# Side-chain substitutions in a nanobody modelled against a putative pterin-4-alpha-carbinolamine dehydratase

The target was a putative pterin-4-alpha-carbinolamine dehydratase from Flavobacteriales.

Target sequence: MISNKKCIPCQGGIPPLKNKEINLLMKQLEVGWGVYESKEIRKEYLFTKYTDAIIFTNKIAELSEKESHHPFIHIDYKKVTIILFTHKINGLHENDFILASKCDLIFKSLTKNSE

Starting nanobody, numbered sequentially along the chain: QVQLQESGGGLVQAGGSLRLSCAASERTSRIGTMGWFRQGPGKEREFAAAIGLRGGGTYYADSVKGRFTISRDNDKNTVYLQMNSLKPDDTAVYYCAATNYQVDYNRDFGEMLDYWGQGTQVTVSS

This is the structural model for those sequences.
Amino acid sequence: MISNKKCIPCQGGIPPLKNKEINLLMKQLEVGWGVYESKEIRKEYLFTKYTDAIIFTNKIAELSEKESHHPFIHIDYKKVTIILFTHKINGLHENDFILASKCDLIFKSLTKNSE
Amino acid sequence: QVQLQESGGGLVQAGGSLRLSCAASERTSRIGTMGWFRQGPGKEREFAAAIGLRGGGTYYADSVKGRFTISRDNDKNTVYLQMNSLKPDDTAVYYCAATNYQVDYNRDFGEMLDYWGQGTQVTVSS
Repeated sequence: MISNKKCIPCQGGIPPLKNKEINLLMKQLEVGWGVYESKEIRKEYLFTKYTDAIIFTNKIAELSEKESHHPFIHIDYKKVTIILFTHKINGLHENDFILASKCDLIFKSLTKNSE
Repeated sequence: QVQLQESGGGLVQAGGSLRLSCAASERTSRIGTMGWFRQGPGKEREFAAAIGLRGGGTYYADSVKGRFTISRDNDKNTVYLQMNSLKPDDTAVYYCAATNYQVDYNRDFGEMLDYWGQGTQVTVSS
């Protein structure tokens, strides 16, 4: 389970993940994640209550500090979009997928029985 | 596990039109992106068009832009490729392909598509 891994510091100068590697990691994520320009992954999380979207966002912020890896977070009312990529390599790293999988776990915990 | 079935290929005169269909089998809720590739005689397989099934846009290779239109019927989990103003150079086997997640077009887009159809022949005569 990729969600059991911890993010590790990413050294600059290493190549970003390639399409085949990205495809393998995408298979370990919940539905709803997409790949854009082979450089970032995104998912939109929809909530029935605005306050749950804010709670989710705060929990993602706590996770991001713990893992030292910070997504772009966009809040549009009851919709929260998470965008992950690794600036140092201008592309995708395994850390992006680790954090993505943990975002999905947080969503499940807040919306239990919603799957 | 997803099965893709192409139909609509055939022989057509230059300047004519054809419409290809690609129907996905079970587990259609897991399909994020579908597209069309083609392989002409003695050539490598190349991208033609793609569509995001859970949002996203449509994408076309430069060689077909303006002539081909990709569309979808969400109720049937079917994607169509309308091919107008056909040229002899469009002669190819056309393959439908899909993957479970949303992905936009990029140079090596085909490497991200897990499911492929058997192909349908399109032949454009002079």

All structures and outcomes described here were predicted by computation, and none was measured experimentally.

## Trial 1: M34V/T99V

M34V/T99V held the advantage over the starting nanobody in predicted binding and became the parent sequence. Position 34, in CDR1, made no lasting target contact, and position 99, in CDR3, only grazed target N23 before and after. Binder M112 gained a backbone hydrogen bond to that asparagine, while Y101 stopped packing against it and D104 stopped packing against target E37. These contacts did not clearly explain the gain.

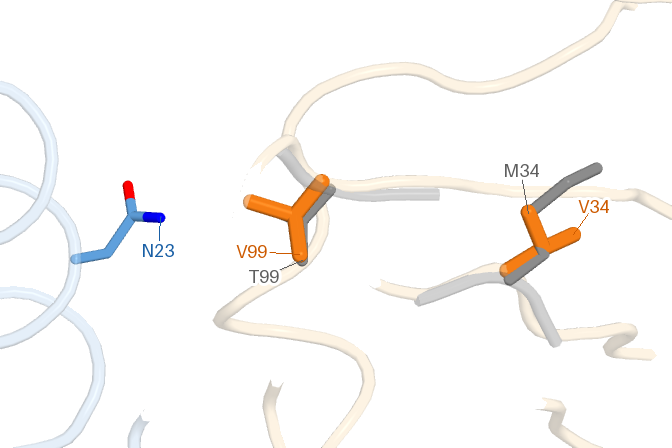
T99V and M34V near target N23, with old side chains in gray, new ones in orange and target residues in blue. In every panel, a dashed line is a polar contact in that particular model; the text counts only contacts that most of the models share.

## Trial 2: Q102V/D108G/M112F

The Q102V/D108G/M112F variant probably bound better, according to the prediction, and all three CDR3 substitutions were carried forward. V102 kept the backbone pairing with target V35 and the packing against Y36, a role suited to valine's preference for strands. G108 gave up a backbone hydrogen bond to target N19, which now bonded to binder E111 instead of N106. F112 lay against target N19, I22 and V35, as methionine had. Its ring may have filled this partly hydrophobic patch better, although no substitution could be credited alone.

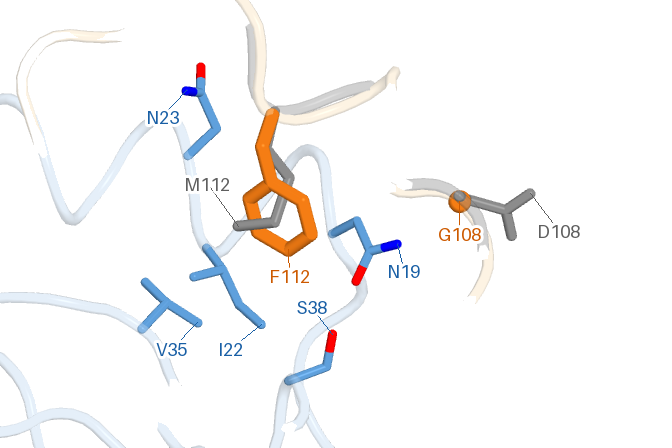
M112F and D108G with target N19, I22, N23, V35 and S38.

## Trial 3: D104S/R107P/E111D

Following D104S/R107P/E111D, the binder was expected to bind about as tightly as the parent sequence, which was retained. S104 preserved the aspartate's contacts with target V35, Y36 and E37 while removing a negative charge beside E37. P107, like the arginine, only brushed target N19. Binder G108 gained a backbone hydrogen bond to N19, but the shorter D111 lost the bond that glutamate had made there. Gains and losses may have cancelled.

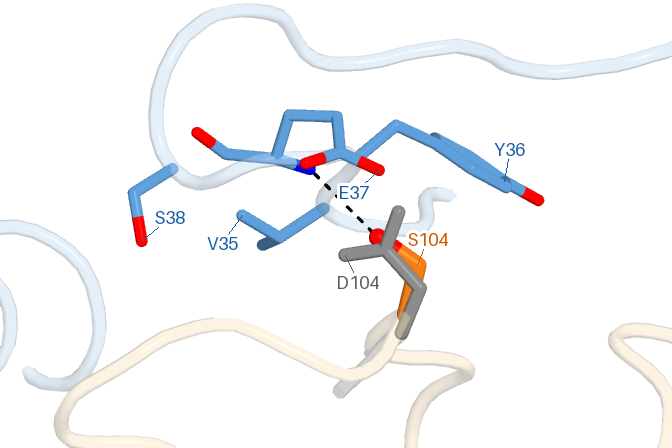
D104S with target V35, Y36, E37 and S38.

## Trial 4: D104S/N106S/R107P

With D104S/N106S/R107P, the modelled complex was likely tighter, and this variant became the parent sequence. S104 again removed the like-charge pairing with target E37. S106 kept the hydrogen bond to target S38 and added packing against E37, while the backbones of P107 and G108 both bonded to target N19. The difference from trial 3 suggested that serine at 106, glutamate retained at 111, or both were beneficial.

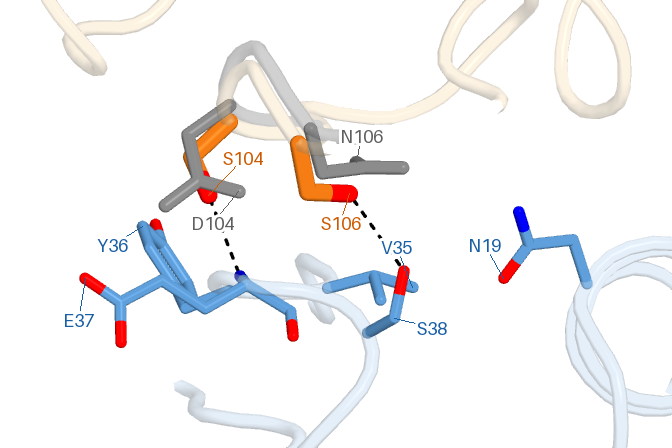
D104S and N106S with target N19, V35, Y36, E37 and S38.

## Trial 5: S106R/G108Y/F112Q

The S106R/G108Y/F112Q variant, set against the parent sequence, was predicted to be a far weaker binder and was dropped. No reliable binding geometry emerged. Two small residues beside target N19, E37 and S38 had become bulky, and a polar amide had replaced the ring against target I22 and V35. Either crowding or lost hydrophobic packing could have been responsible.

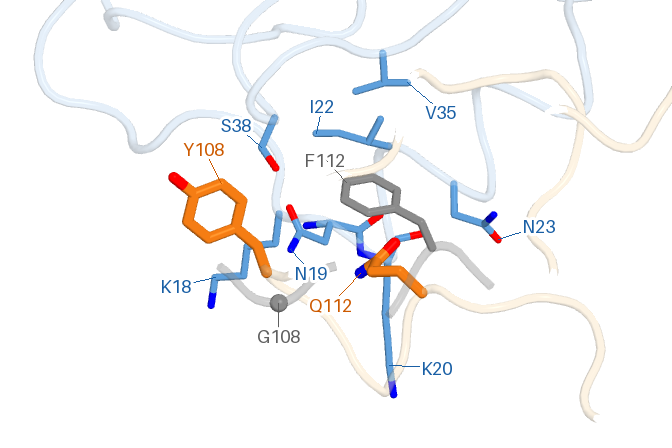
F112Q and G108Y, overlaid on the parent pose, with target K18, N19, K20, I22, N23, V35 and S38.

## Trial 6: Y101R/D114S

The Y101R/D114S variant performed far worse than the parent sequence in the prediction and was not kept. In CDR3, Y101 had hydrogen-bonded to target N23 and packed against M26 and V35. Arginine instead bonded to the target backbone at M26, L29, E30 and W33, and packed against M26 and V31. S114 lost the aspartate's hydrogen bond to target N23 and its salt bridge with K27. Binder E111 and F112 also lost hydrogen bonds. The arginine's new bonds evidently did not compensate.

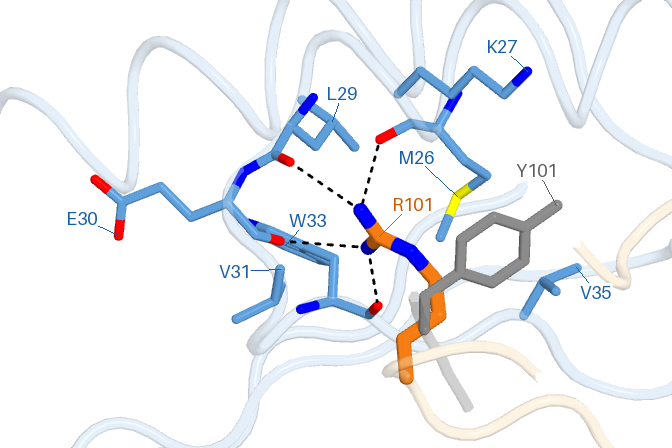
Y101R with target M26, K27, L29, E30, V31, W33 and V35.

## Trial 7: S104V/S106N/D114H

For S104V/S106N/D114H, predicted binding favored the parent sequence by a wide margin. The variant could not be placed on the target with confidence. Asparagine at 106 had been tolerated in earlier designs, so suspicion fell more on the branched valine beside target Y36 and E37, or on losing the carboxylate that had paired with target K27.

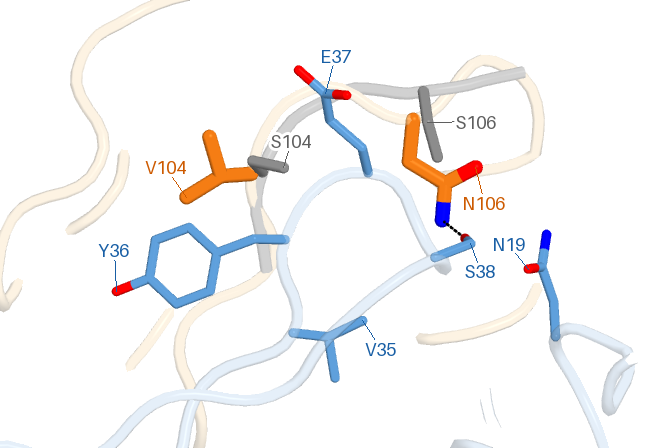
S104V and S106N with target N19, V35, Y36, E37 and S38.

## Trial 8: Y101F/V102K/S104I

The Y101F/V102K/S104I variant probably bound worse in the model and was set aside. F101 packed against target N23, M26 and V35 but, lacking a hydroxyl, lost the hydrogen bond to N23. K102 kept the backbone pairing with target V35 but no longer packed against Y36. I104 stayed against Y36 and bonded to target E37 through its own backbone. Binder V103 lost its packing on V35, suggesting a poorer fit along the target strand.

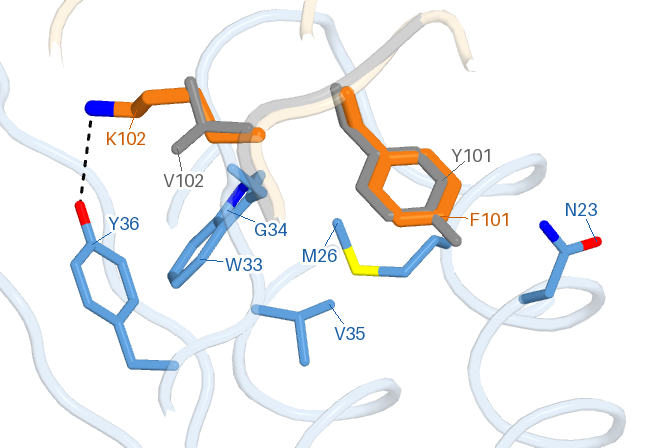
Y101F and V102K with target N23, M26, W33, G34, V35 and Y36.

## Trial 9: Y101I/S106K

After Y101I/S106K, the binder was expected to bind much less tightly, and the parent sequence stood. The prediction yielded no dependable pose. Isoleucine offered neither the ring that had met target M26 and V35 nor a hydrogen bond to N23. Lysine might have complemented the charge of target E37, but may have been too long for the serine's site.

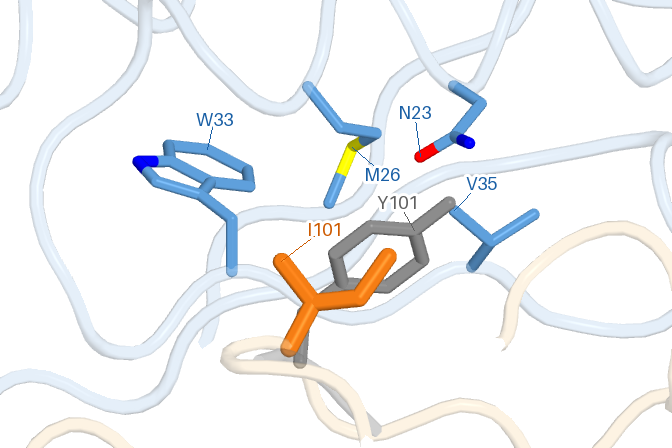
Y101I with target N23, M26, W33 and V35.

## Trial 10: V99L/Y101L/P107V

The complex bearing V99L/Y101L/P107V was predicted to be far looser than that of the parent sequence, which remained in place. Its geometry was uncertain. L99 enlarged a residue that had scarcely reached target N23, L101 removed the aromatic ring and hydroxyl, and V107 released proline's constraint where the loop had bonded to target N19. Their effects could not be separated.

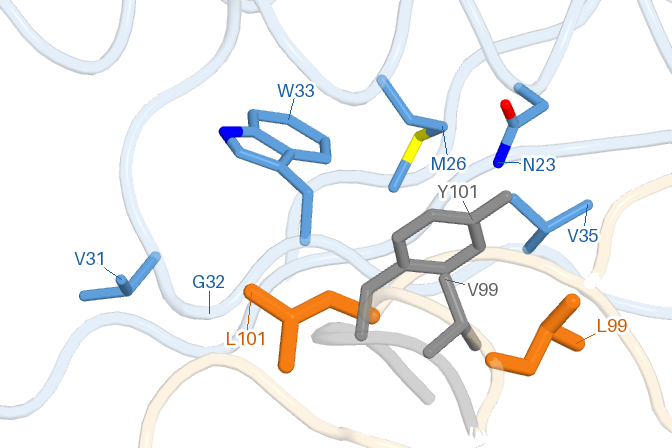
Y101L and V99L, overlaid on the parent pose, with target N23, M26, V31, G32, W33 and V35.

## Trial 11: S104R/S106D

The S104R/S106D variant was computed to be a much weaker binder than the parent sequence and was discarded. R104 kept its contacts with target V35 and Y36, but lost the hydrogen bond to the E37 backbone and formed no salt bridge in return. D106 preserved the serine's contacts while placing a negative charge against target E37. Binder V102 and V103 lost their packing, and P107 its bond to target N19, suggesting that the disturbance spread along the loop.

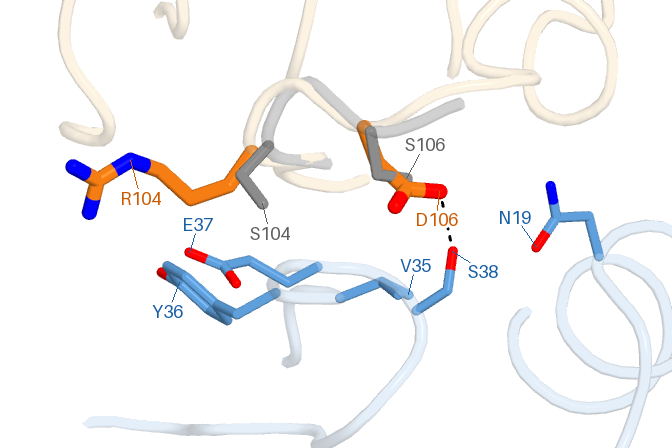
S104R and S106D with target N19, V35, Y36, E37 and S38.

## Trial 12: Y101L/F112H

Against the target, Y101L/F112H was predicted to perform far worse than the parent sequence and was not adopted. No trustworthy arrangement of the complex was found. Both aromatic residues that had packed against target V35 were replaced, one by an aliphatic side chain and the other by a smaller, more polar ring. Weaker hydrophobic packing was a plausible cause.

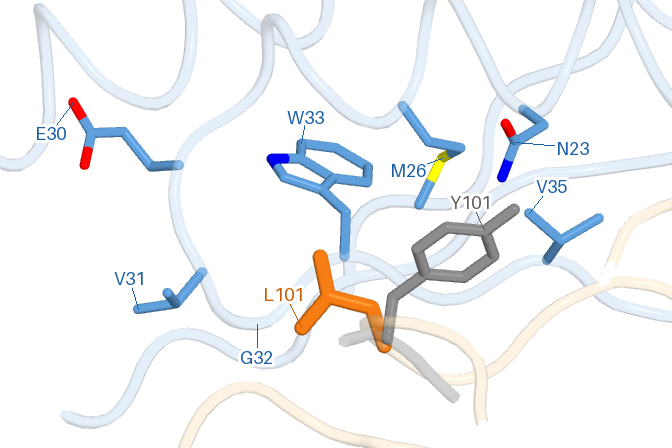
Y101L, overlaid on the parent pose, with target N23, M26, E30, V31, G32, W33 and V35.

## Trial 13: S104F/E111N

In the comparison of S104F/E111N with the parent sequence, the predicted advantage lay heavily with the parent, which was kept. F104 packed against target Y36 and paired with the backbone of V35 and E37, but binder V102 and V103 lost their packing, as they had with arginine at 104. Binder S106 exchanged its hydrogen bond to target S38 for bonds to the target backbone. N111 still touched target K20 but lost the glutamate's contacts with N19.

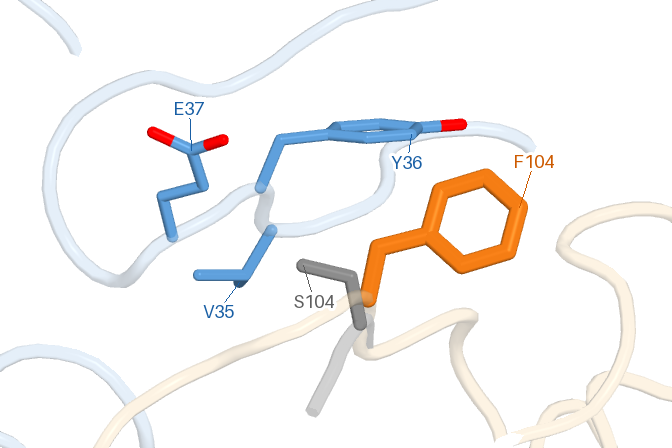
S104F with target V35, Y36 and E37.

## Trial 14: R30H/S106Y/E111K

The R30H/S106Y/E111K variant probably bound far worse, by prediction, and was rejected. Its position on the target was unresolved. R30, in CDR1, had made only glancing contact with target V31. The likelier liabilities were a large ring at 106, beside target E37 and S38, and a charge reversal at 111, next to the positively charged target K20.

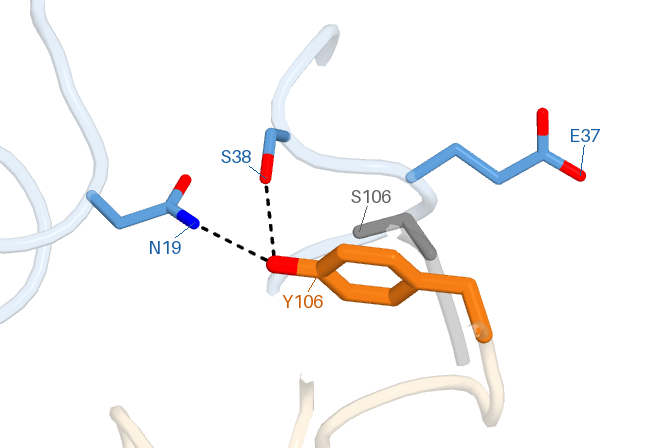
S106Y with target N19, E37 and S38.

## Trial 15: V102Y/E111I/D114Y

With V102Y/E111I/D114Y, the binder was expected to hold the target far less tightly, so the parent sequence was unchanged. The model settled on no convincing pose. Y102 added bulk beside target Y36, and the other substitutions removed the carboxylates that had engaged target N19, N23 and K27. Losing these polar anchors on the target helix may have contributed.

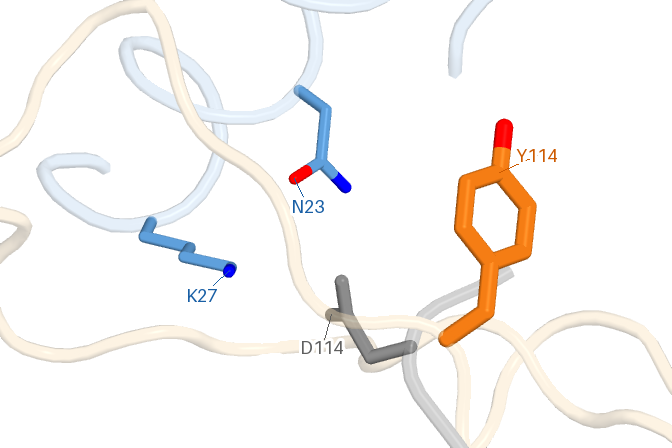
D114Y, overlaid on the parent pose, with target N23 and K27.

## Trial 16: Y101H/S104Y/F112Y

The modelled Y101H/S104Y/F112Y complex was likely much looser than that of the parent sequence, and the variant was not retained. H101 kept a hydrogen bond to target N23 but lost contact with V35. Y104 packed against target Y36 and E37 but lost the bond to the E37 backbone. Y112 kept the phenylalanine's contacts and added hydrogen bonds to target N19 and S38. Binder V102 and V103 nevertheless lost their packing on Y36 and V35, respectively, again consistent with a large residue at 104 disturbing the strand.

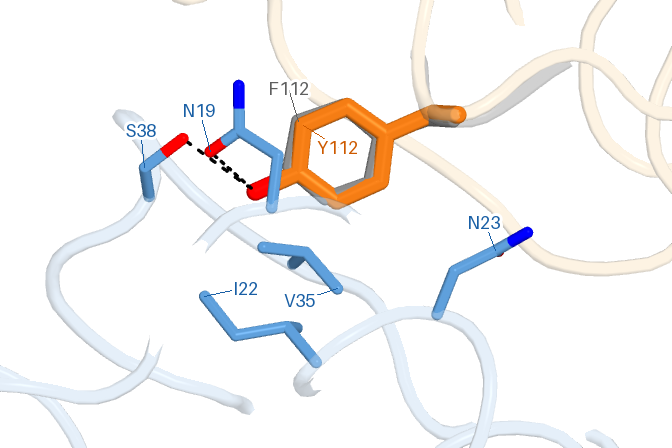
F112Y with target N19, I22, N23, V35 and S38.

## The resulting design and the target's preferences

The best design came from trial 4 and carried M34V/T99V/Q102V/D104S/N106S/R107P/D108G/M112F. It was predicted to bind far better than the starting nanobody, with a confidently modelled interface.

Final sequence: QVQLQESGGGLVQAGGSLRLSCAASERTSRIGTVGWFRQGPGKEREFAAAIGLRGGGTYYADSVKGRFTISRDNDKNTVYLQMNSLKPDDTAVYYCAAVNYVVSYSPGFGEFLDYWGQGTQVTVSS

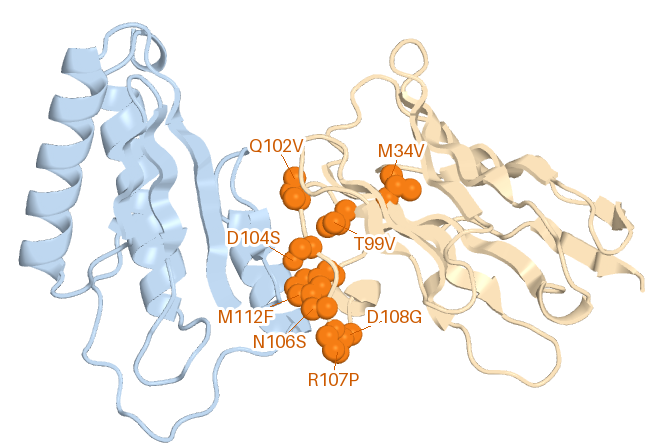
The final complex, with the target in pale blue, the binder in pale orange and side chains differing from the start as orange spheres.

The predictions favored an interface carried by CDR3, although every trial combined substitutions, so individual preferences remained inferences. Along the target strand, they favored valines at binder positions 102 and 103 and small, neutral serines at 104 and 106, with the backbones of 102 and 104 paired to target V35. P107 and G108 presented their backbones to target N19.

Against the target's hydrophobic patch of I22, M26 and V35, the predictions favored aromatic residues: phenylalanine at 112 and tyrosine at 101, where it also bonded to target N23. Along the helix, they favored glutamate at 111, beside target N19 and K20, and aspartate at 114, for target N23 and K27.

The changes to avoid, on these predictions, were bulky or branched residues at 104, large or charged residues at 106, replacement of Y101 or F112, and loss of the negative charge at 111 or 114. Extra hydrogen bonds did not rescue variants that gave up packing against target V35.